Engineer: The target is a helix-turn-helix domain protein from Bacillales, possibly a single domain of it: MTKLEFLRRSRGLSQVELAERLGVHPTIIVHIERGYRKPYPKIREALADFFGISEARLFHEDGWPQKVDFENVV

The starting nanobody is: DVQLVESGGGLVQAGGSLGLSCAASGTKSKFNSMGWYRQAPGKQREMVATSGILGLRKYADSAKGRFTISRDNAKNTVYLQMNSLKPEDTAVYYCNYKELRPTPSDIDYWGQGTQVTVSS

Co-folded model of the target and the binder:
């Protein structure tokens, strides 16, 4: 599960609802959450701004989505 | 509250063109959708076109190929260019501003409407 999917679900938003908030097609959100595409810089900026966090908490330095690491929960 | 100022309506001959504009003021959120709806007498209000902040545009089937929505995010202003107008396009056109909240709860604001009349 990507950190993006976790945050979206914690806000009670569907993928379609999050896409509407950014003004992008829903497949953009689906593909980011499934790790199929690296989002453009403006989309990463908007997502970070929307959730009120830094881009580095959602995306690696290369722009790919970070995943939640359940194996390191202690 | 959000205030919407519409302009650009009027009377035009069939086949003609008309441009609408709508400026929003009093906005508090950068996350929103703006668009145009229309209502003919005795009909329900229907979506014509919408535009999101990162550029997604949606059109009703009746508008595709004839109407173009655009927006200027810096001015909080949305435009509708209407070409190849038909008598069936005659309606009151309403500007819509949808405030898109961080939770699944939206607030819609509406303009007073501007009349568009297309004569045959």
């Amino acid at each position: 599960m990507t950190k993006l999917e976790f945050l979206r679900r914690s806000r009670g938003l569907s993928q379609v609802e999050l896409a509407e908030r950014l003004g992008v097609h829903p497949t953009i959100i689906v593909h980011i959450e499934r790790g199929y595409r690296k989002p453009y810089p403006k989309i990463r900026e908007a997502l970070a701004d929307f959730f009120g966090i830094s881009e580095a908490r959602l995306f690696h330095e290369d722009g790919w989505p970070q995943k939640v690491d359940f194996e390191n929960v202690v | 509250d959000v205030q919407l100022v519409e302009s650009g309506g009027g009377l035009v001959q069939a086949g003609g063109s008309l441009g609408l504009s709508c400026a929003a003021s009093g906005t508090k959120s950068k996350f929103n959708s703006m668009g145009w709806y229309r209502q003919a007498p005795g009909k329900q209000r229907e979506m014509v076109a919408t535009s999101g902040i990162l550029g997604l545009r949606k059109y009703a089937d009746s508008a595709k190929g004839r109407f173009t929505i655009s927006r200027d995010n810096a001015k909080n202003t949305v435009y509708l260019q209407m070409n190849s107008l038909k008598p069936e396009d005659t309606a009151v056109y309403y500007c819509n501003y949808k405030e898109l909240r961080p939770t699944p709860s939206d607030i819609d604001y509406w303009g007073q409407g501007t009349q568009v009349t297309v004569s045959s």

Analyst: Every structure and binding outcome here is predicted by computation, and none is measured.

Engineer: Numbering sequentially along each chain, the first mutant is L56V. The binder's Leu56, in CDR2, lies against the target's Gly23, Val24 and His25, with a backbone hydrogen bond to Gly23. What happens?

Analyst: Predicted affinity is lower. Valine keeps the hydrogen bond but loses His25, probably because it is too short. The starting design remains the current lead.

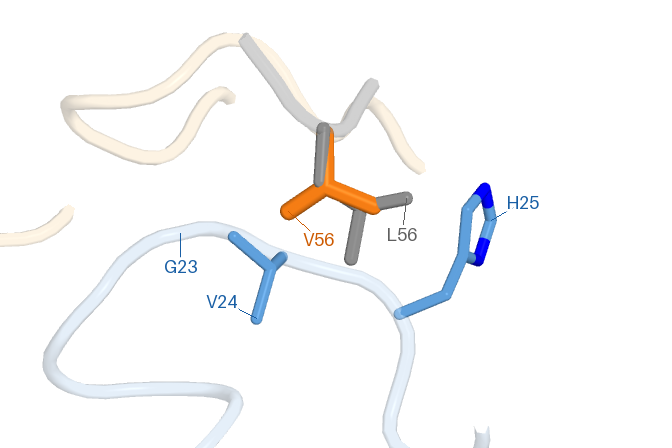
L56V beside the target's Gly23, Val24 and His25, with the old side chain gray, the new one orange and target residues blue. In every panel, a dashed line is a polar contact in that particular model; the text goes by what most predictions agree on, which may be fewer bonds.

Engineer: In CDR3, Leu100 rests on the target's Glu20 and Arg21. What about L100M?

Analyst: It is predicted to bind more weakly. Methionine touches the same residues, and the binder's Lys58 gains a salt bridge to Glu20, so the contacts don't explain the loss. Leucine's branched shape may fit better.

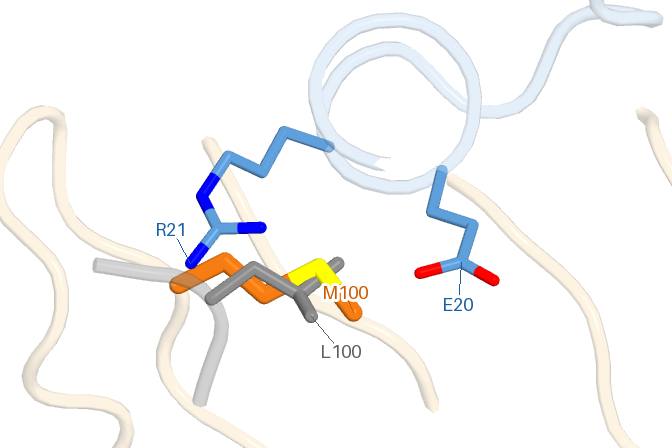
L100M with the target's Glu20 and Arg21.

Engineer: Next, S105G with D106Q. Ser105 grazes the target's Arg21, while Asp106 forms a salt bridge with it and sits near the like-charged Glu20.

Analyst: The predicted effect is strongly negative, and the binder can't be placed reliably. Glutamine cannot make that salt bridge and glycine may loosen the loop, but either could be responsible.

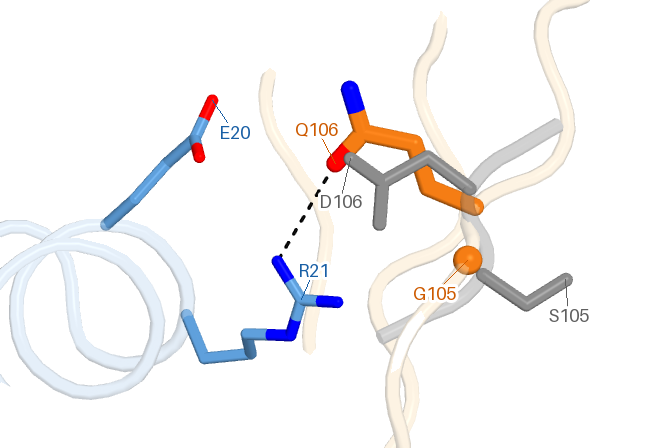
S105G and D106Q with the target's Glu20 and Arg21.

Engineer: What about I53R with L54V in CDR2? Ile53 contacts the target's Leu22. Leu54 nestles against Leu22, Val24 and Ile43, and its backbone hydrogen-bonds to Leu22.

Analyst: Together they are predicted to impair binding severely, leaving no dependable binding mode. Adding a charge and shortening a side chain could each disturb this hydrophobic patch.

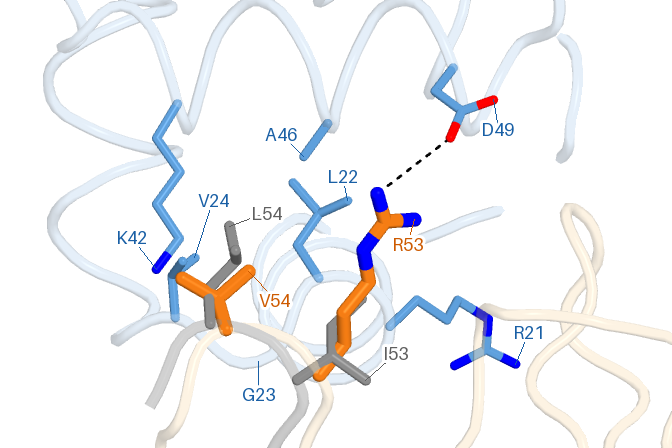
I53R and L54V near target residues including Leu22, Val24 and Lys42.

Engineer: Asp108 in CDR3 has no consistent contact with the target. Does D108N matter?

Analyst: It is predicted to stabilize the complex and becomes the current lead. Asn108 also stays off the target, but the binder's Lys98 gains a salt bridge to the target's Glu20. Removing a nearby negative charge may free the lysine to pair.

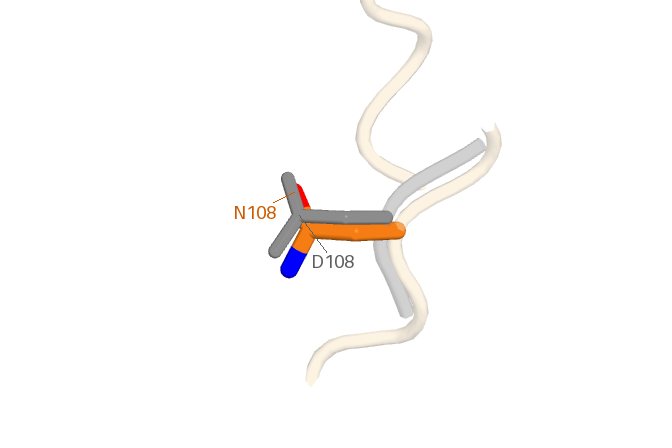
D108N, with no target residue close enough to be drawn.

Engineer: On that lead, how does I53L fare, given Ile53's contact with the target's Leu22?

Analyst: Predicted affinity is higher, so it is carried forward. Leu53 only brushes Arg21, Leu22 and Gly23, and the binder's Phe31 loses a contact with Leu22. The contacts don't account for the gain; perhaps leucine suits the loop's shape.

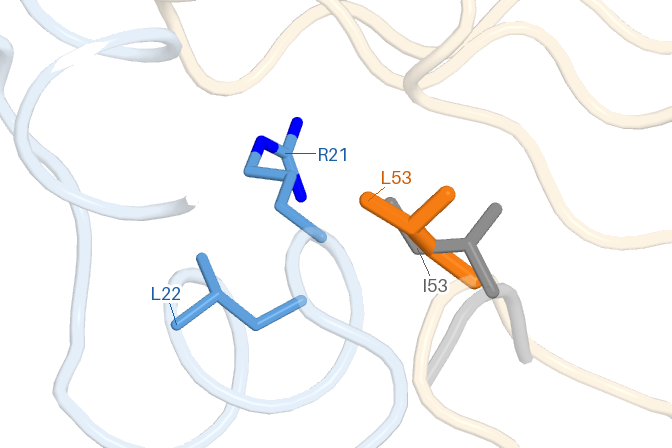
I53L with the target's Arg21 and Leu22.

Engineer: The same swap in reverse next door is L54I. Leu54 has its backbone bond to Leu22 and lies against Leu22, Val24 and Ile43.

Analyst: That mutant is predicted to bind far more weakly, although it keeps those contacts and adds the target's Lys42. Isoleucine, like the earlier valine, branches right beside the backbone, which may fit poorly here.

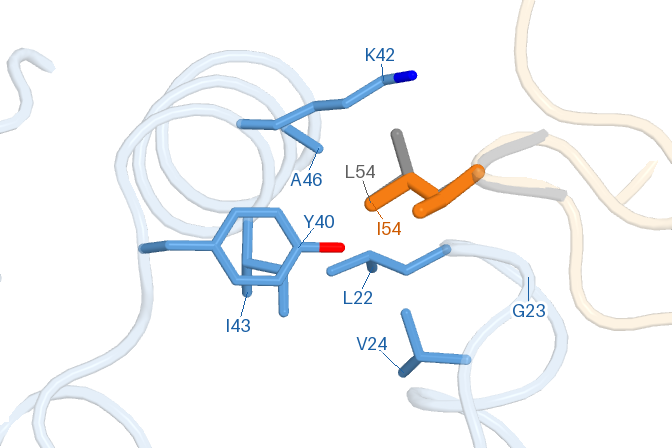
L54I among target residues including Leu22, Val24, Lys42 and Ile43.

Engineer: What if L100A trims the leucine lying on the target's Glu20 and Arg21?

Analyst: It is predicted to destabilize the complex greatly, and no trustworthy arrangement emerges. Alanine is probably too small to cover the nonpolar stems of those charged side chains.

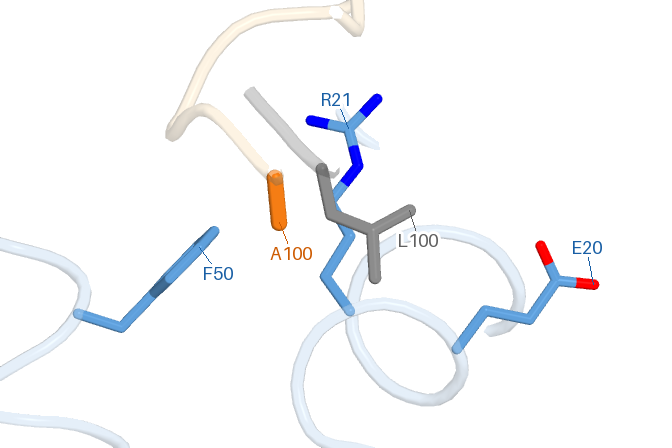
L100A with the target's Glu20, Arg21 and Phe50.

Engineer: Now G52T with P104E. Gly52 in CDR2 lightly touches the target's Gly23, and Pro104 in CDR3 sits against Gly12 and Leu13.

Analyst: Predicted affinity is much lower, with the binder's position uncertain. Threonine may crowd a tight spot, or glutamate may sacrifice proline's rigidity and nonpolar contact. This mutant can't separate the two.

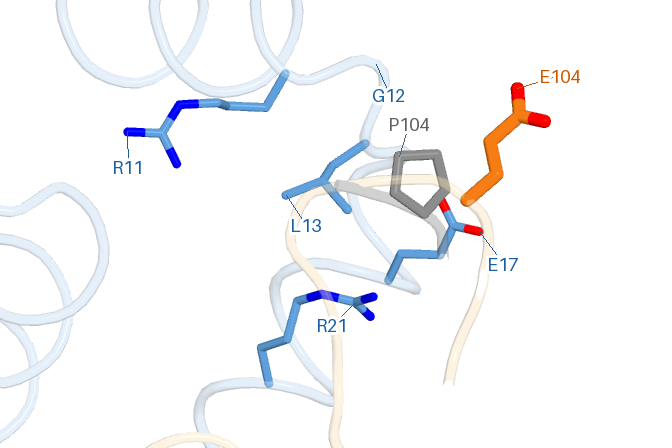
P104E laid onto the earlier design's pose, near target residues including Gly12, Leu13 and Glu17.

Engineer: And L100Q with P104W? These replace the leucine on Glu20 and Arg21 and the proline on Gly12 and Leu13.

Analyst: The pair is predicted to impair binding greatly. Gln100 retains only Arg21. Trp104 hydrogen-bonds to the backbone of Gly12 but leaves Leu13, and the binder's Thr103 loses its backbone bond to Arg21. CDR3 seems to sit differently, through either substitution or both.

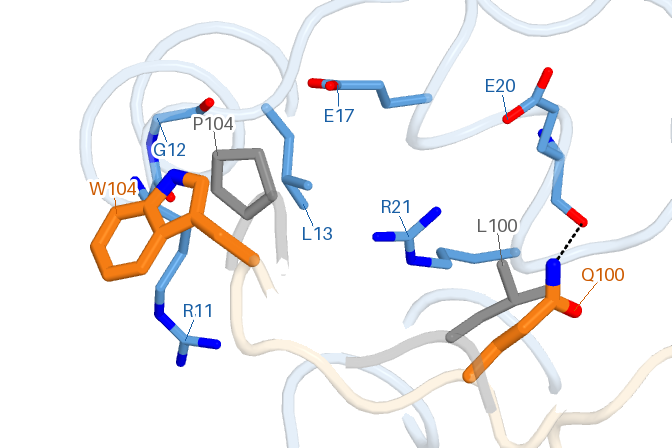
L100Q and P104W near target residues including Gly12, Leu13, Glu20 and Arg21.

Engineer: What does G52N do alone, where glycine just skims the target's Gly23?

Analyst: Its predicted effect is strongly negative, with no reliable placement. As with threonine, there may be no room for a side chain, or the loop may need glycine's backbone freedom.

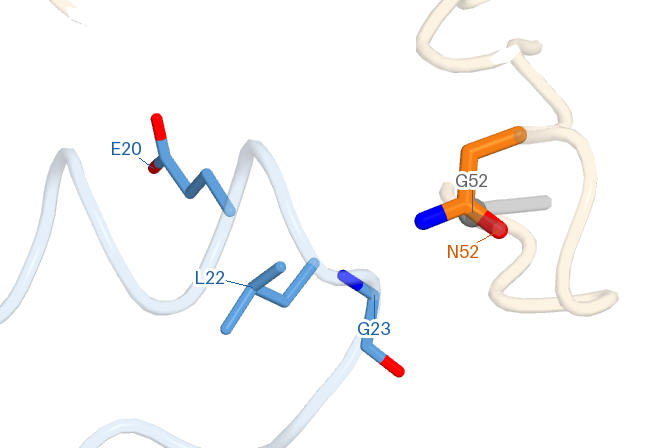
G52N with the target's Glu20, Leu22 and Gly23.

Engineer: Next is L56Y with R101L. In the current lead, Leu56 bonds to Gly23 through its backbone and touches Gly23 and Val24. Arg101, in CDR3, has a backbone hydrogen bond to the target's Arg21.

Analyst: This mutant is predicted to bind more tightly and becomes the current lead. Both bonds persist, and Tyr56 reaches the target's His25. The ring may add useful contact, and leucine may ease repulsion from Arg21, but neither can be credited alone.

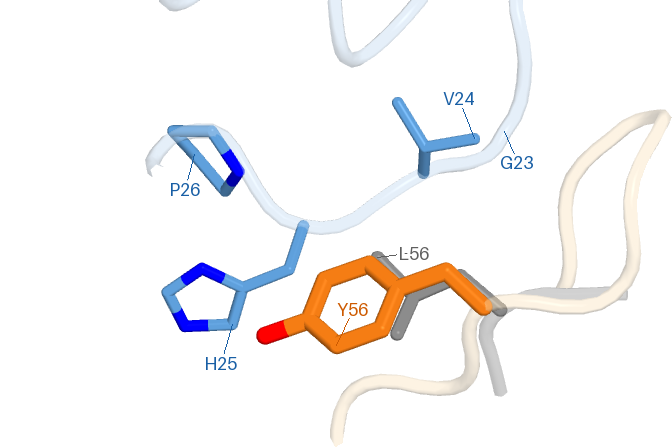
L56Y with the target's Gly23, Val24, His25 and Pro26.

Engineer: The new Leu101 holds Arg21 through its backbone. How about L101M?

Analyst: Predicted affinity is essentially unchanged, so leucine stays. Methionine keeps the bond, and its side chain appears to contribute little directly.

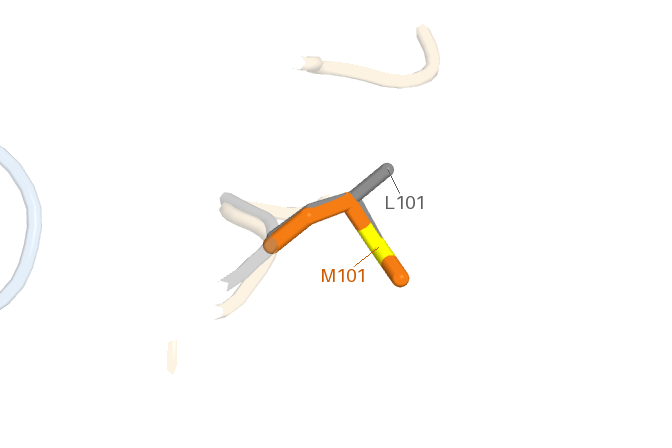
L101M, with no target residue close enough to be drawn.

Engineer: And L101Y, at that same backbone contact?

Analyst: The predicted effect is negative. The bond survives and the binder's Pro102 gains contact with the target's Phe50, so no lost contact explains it. A bulky ring may suit this loop less well than leucine or methionine.

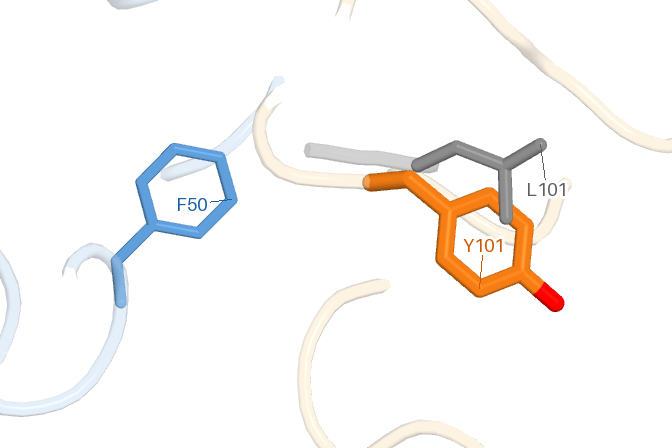
L101Y with the target's Phe50.

Engineer: Thr103 also makes a backbone hydrogen bond to the target's Arg21. What does T103R do?

Analyst: The predicted effect is about neutral, and threonine is retained. The bond remains, and Pro102 again meets Phe50. The backbone probably matters more here than the side chain.

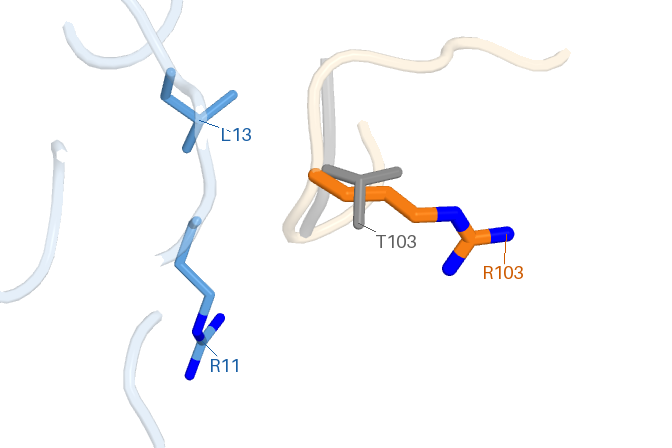
T103R with the target's Arg11 and Leu13.

Engineer: Consider F31V with Y56Q. Phe31, in CDR1, rests against the target's Asp49 and Phe50. Tyr56 covers Gly23, Val24 and His25, with its backbone bond to Gly23.

Analyst: They are predicted to destabilize the complex badly, and the binding mode becomes uncertain. Each removes an aromatic ring from the interface, and either loss might be enough.

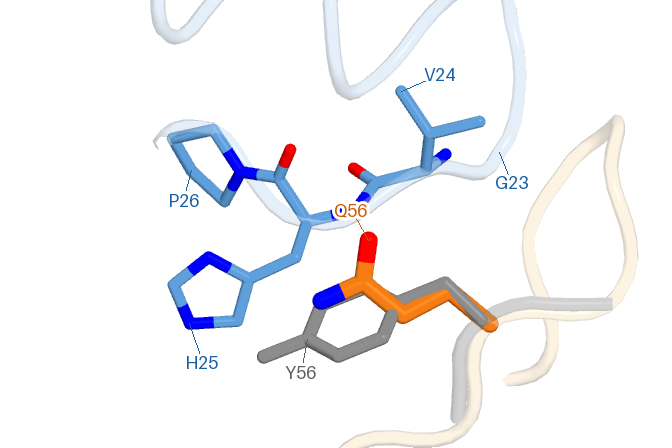
Y56Q laid onto the earlier design's pose, with the target's Gly23, Val24, His25 and Pro26.

Engineer: What about Y56H alone, where tyrosine spans Gly23 through His25?

Analyst: It is predicted to bind about as tightly, and the lead keeps tyrosine. Histidine preserves the same contacts and backbone bond, suggesting that a smaller ring is sufficient.

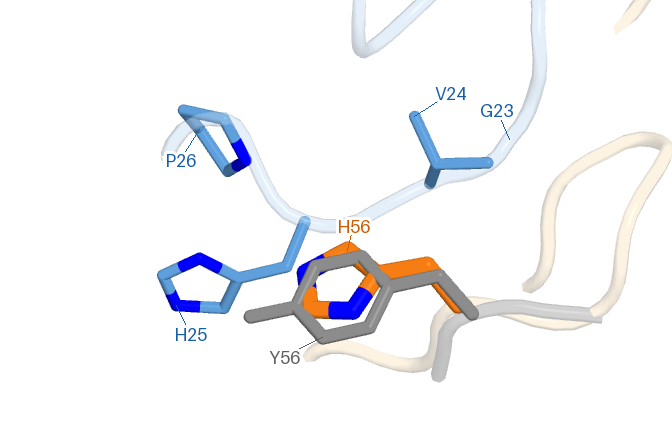
Y56H with the target's Gly23, Val24, His25 and Pro26.

Engineer: And L100Q by itself, replacing the leucine on Glu20 and Arg21?

Analyst: Predicted affinity is far lower. Gln100 touches Arg21 and hydrogen-bonds to the backbone of Glu20, but no longer lies against Glu20, and the Lys98 salt bridge disappears. A polar group seems a poor replacement for leucine's nonpolar bulk. This substitution could therefore explain the earlier result with P104W, leaving tryptophan's own effect unknown.

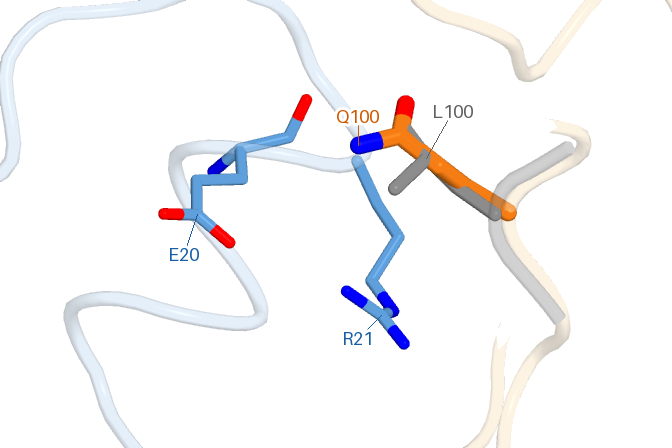
L100Q with the target's Glu20 and Arg21.

Engineer: Which design is best overall?

Analyst: The one carrying I53L, L56Y, R101L and D108N. It is predicted to bind far more tightly than the start, with a confidently modelled interface. Its sequence is: DVQLVESGGGLVQAGGSLGLSCAASGTKSKFNSMGWYRQAPGKQREMVATSGLLGYRKYADSAKGRFTISRDNAKNTVYLQMNSLKPEDTAVYYCNYKELLPTPSDINYWGQGTQVTVSS

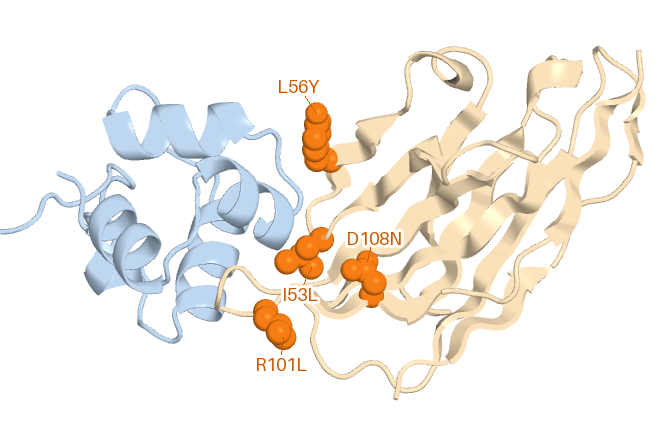
The final complex, with the target pale blue, the binder pale orange and side chains that differ from the start as orange spheres.

Engineer: So what does this target want from a binder?

Analyst: The predictions favor close nonpolar contact and backbone hydrogen bonds along the target's Glu20 through His25. In CDR2, that means glycine at 52, leucine at 53, leucine at 54 against Leu22, Val24 and Ile43, and a tyrosine or histidine ring at 56 reaching His25.

In CDR3, they favor Leu100 over Glu20 and Arg21, with Lys98 pairing with Glu20 and neutral asparagine at 108. The backbones of 101 and 103 hold Arg21, and their side chains are more forgiving: leucine or methionine at 101, threonine or arginine at 103.

The lead also keeps Lys30 paired with the target's Asp49, Phe31 against Asp49 and Phe50, Pro104 against Gly12 and Leu13, and Asp106 paired with Arg21, though none was changed alone. The predictions argue against adding a side chain at 52, branching next to the backbone at 54 or 56, tyrosine at 101, and a smaller, more flexible or polar replacement for Leu100.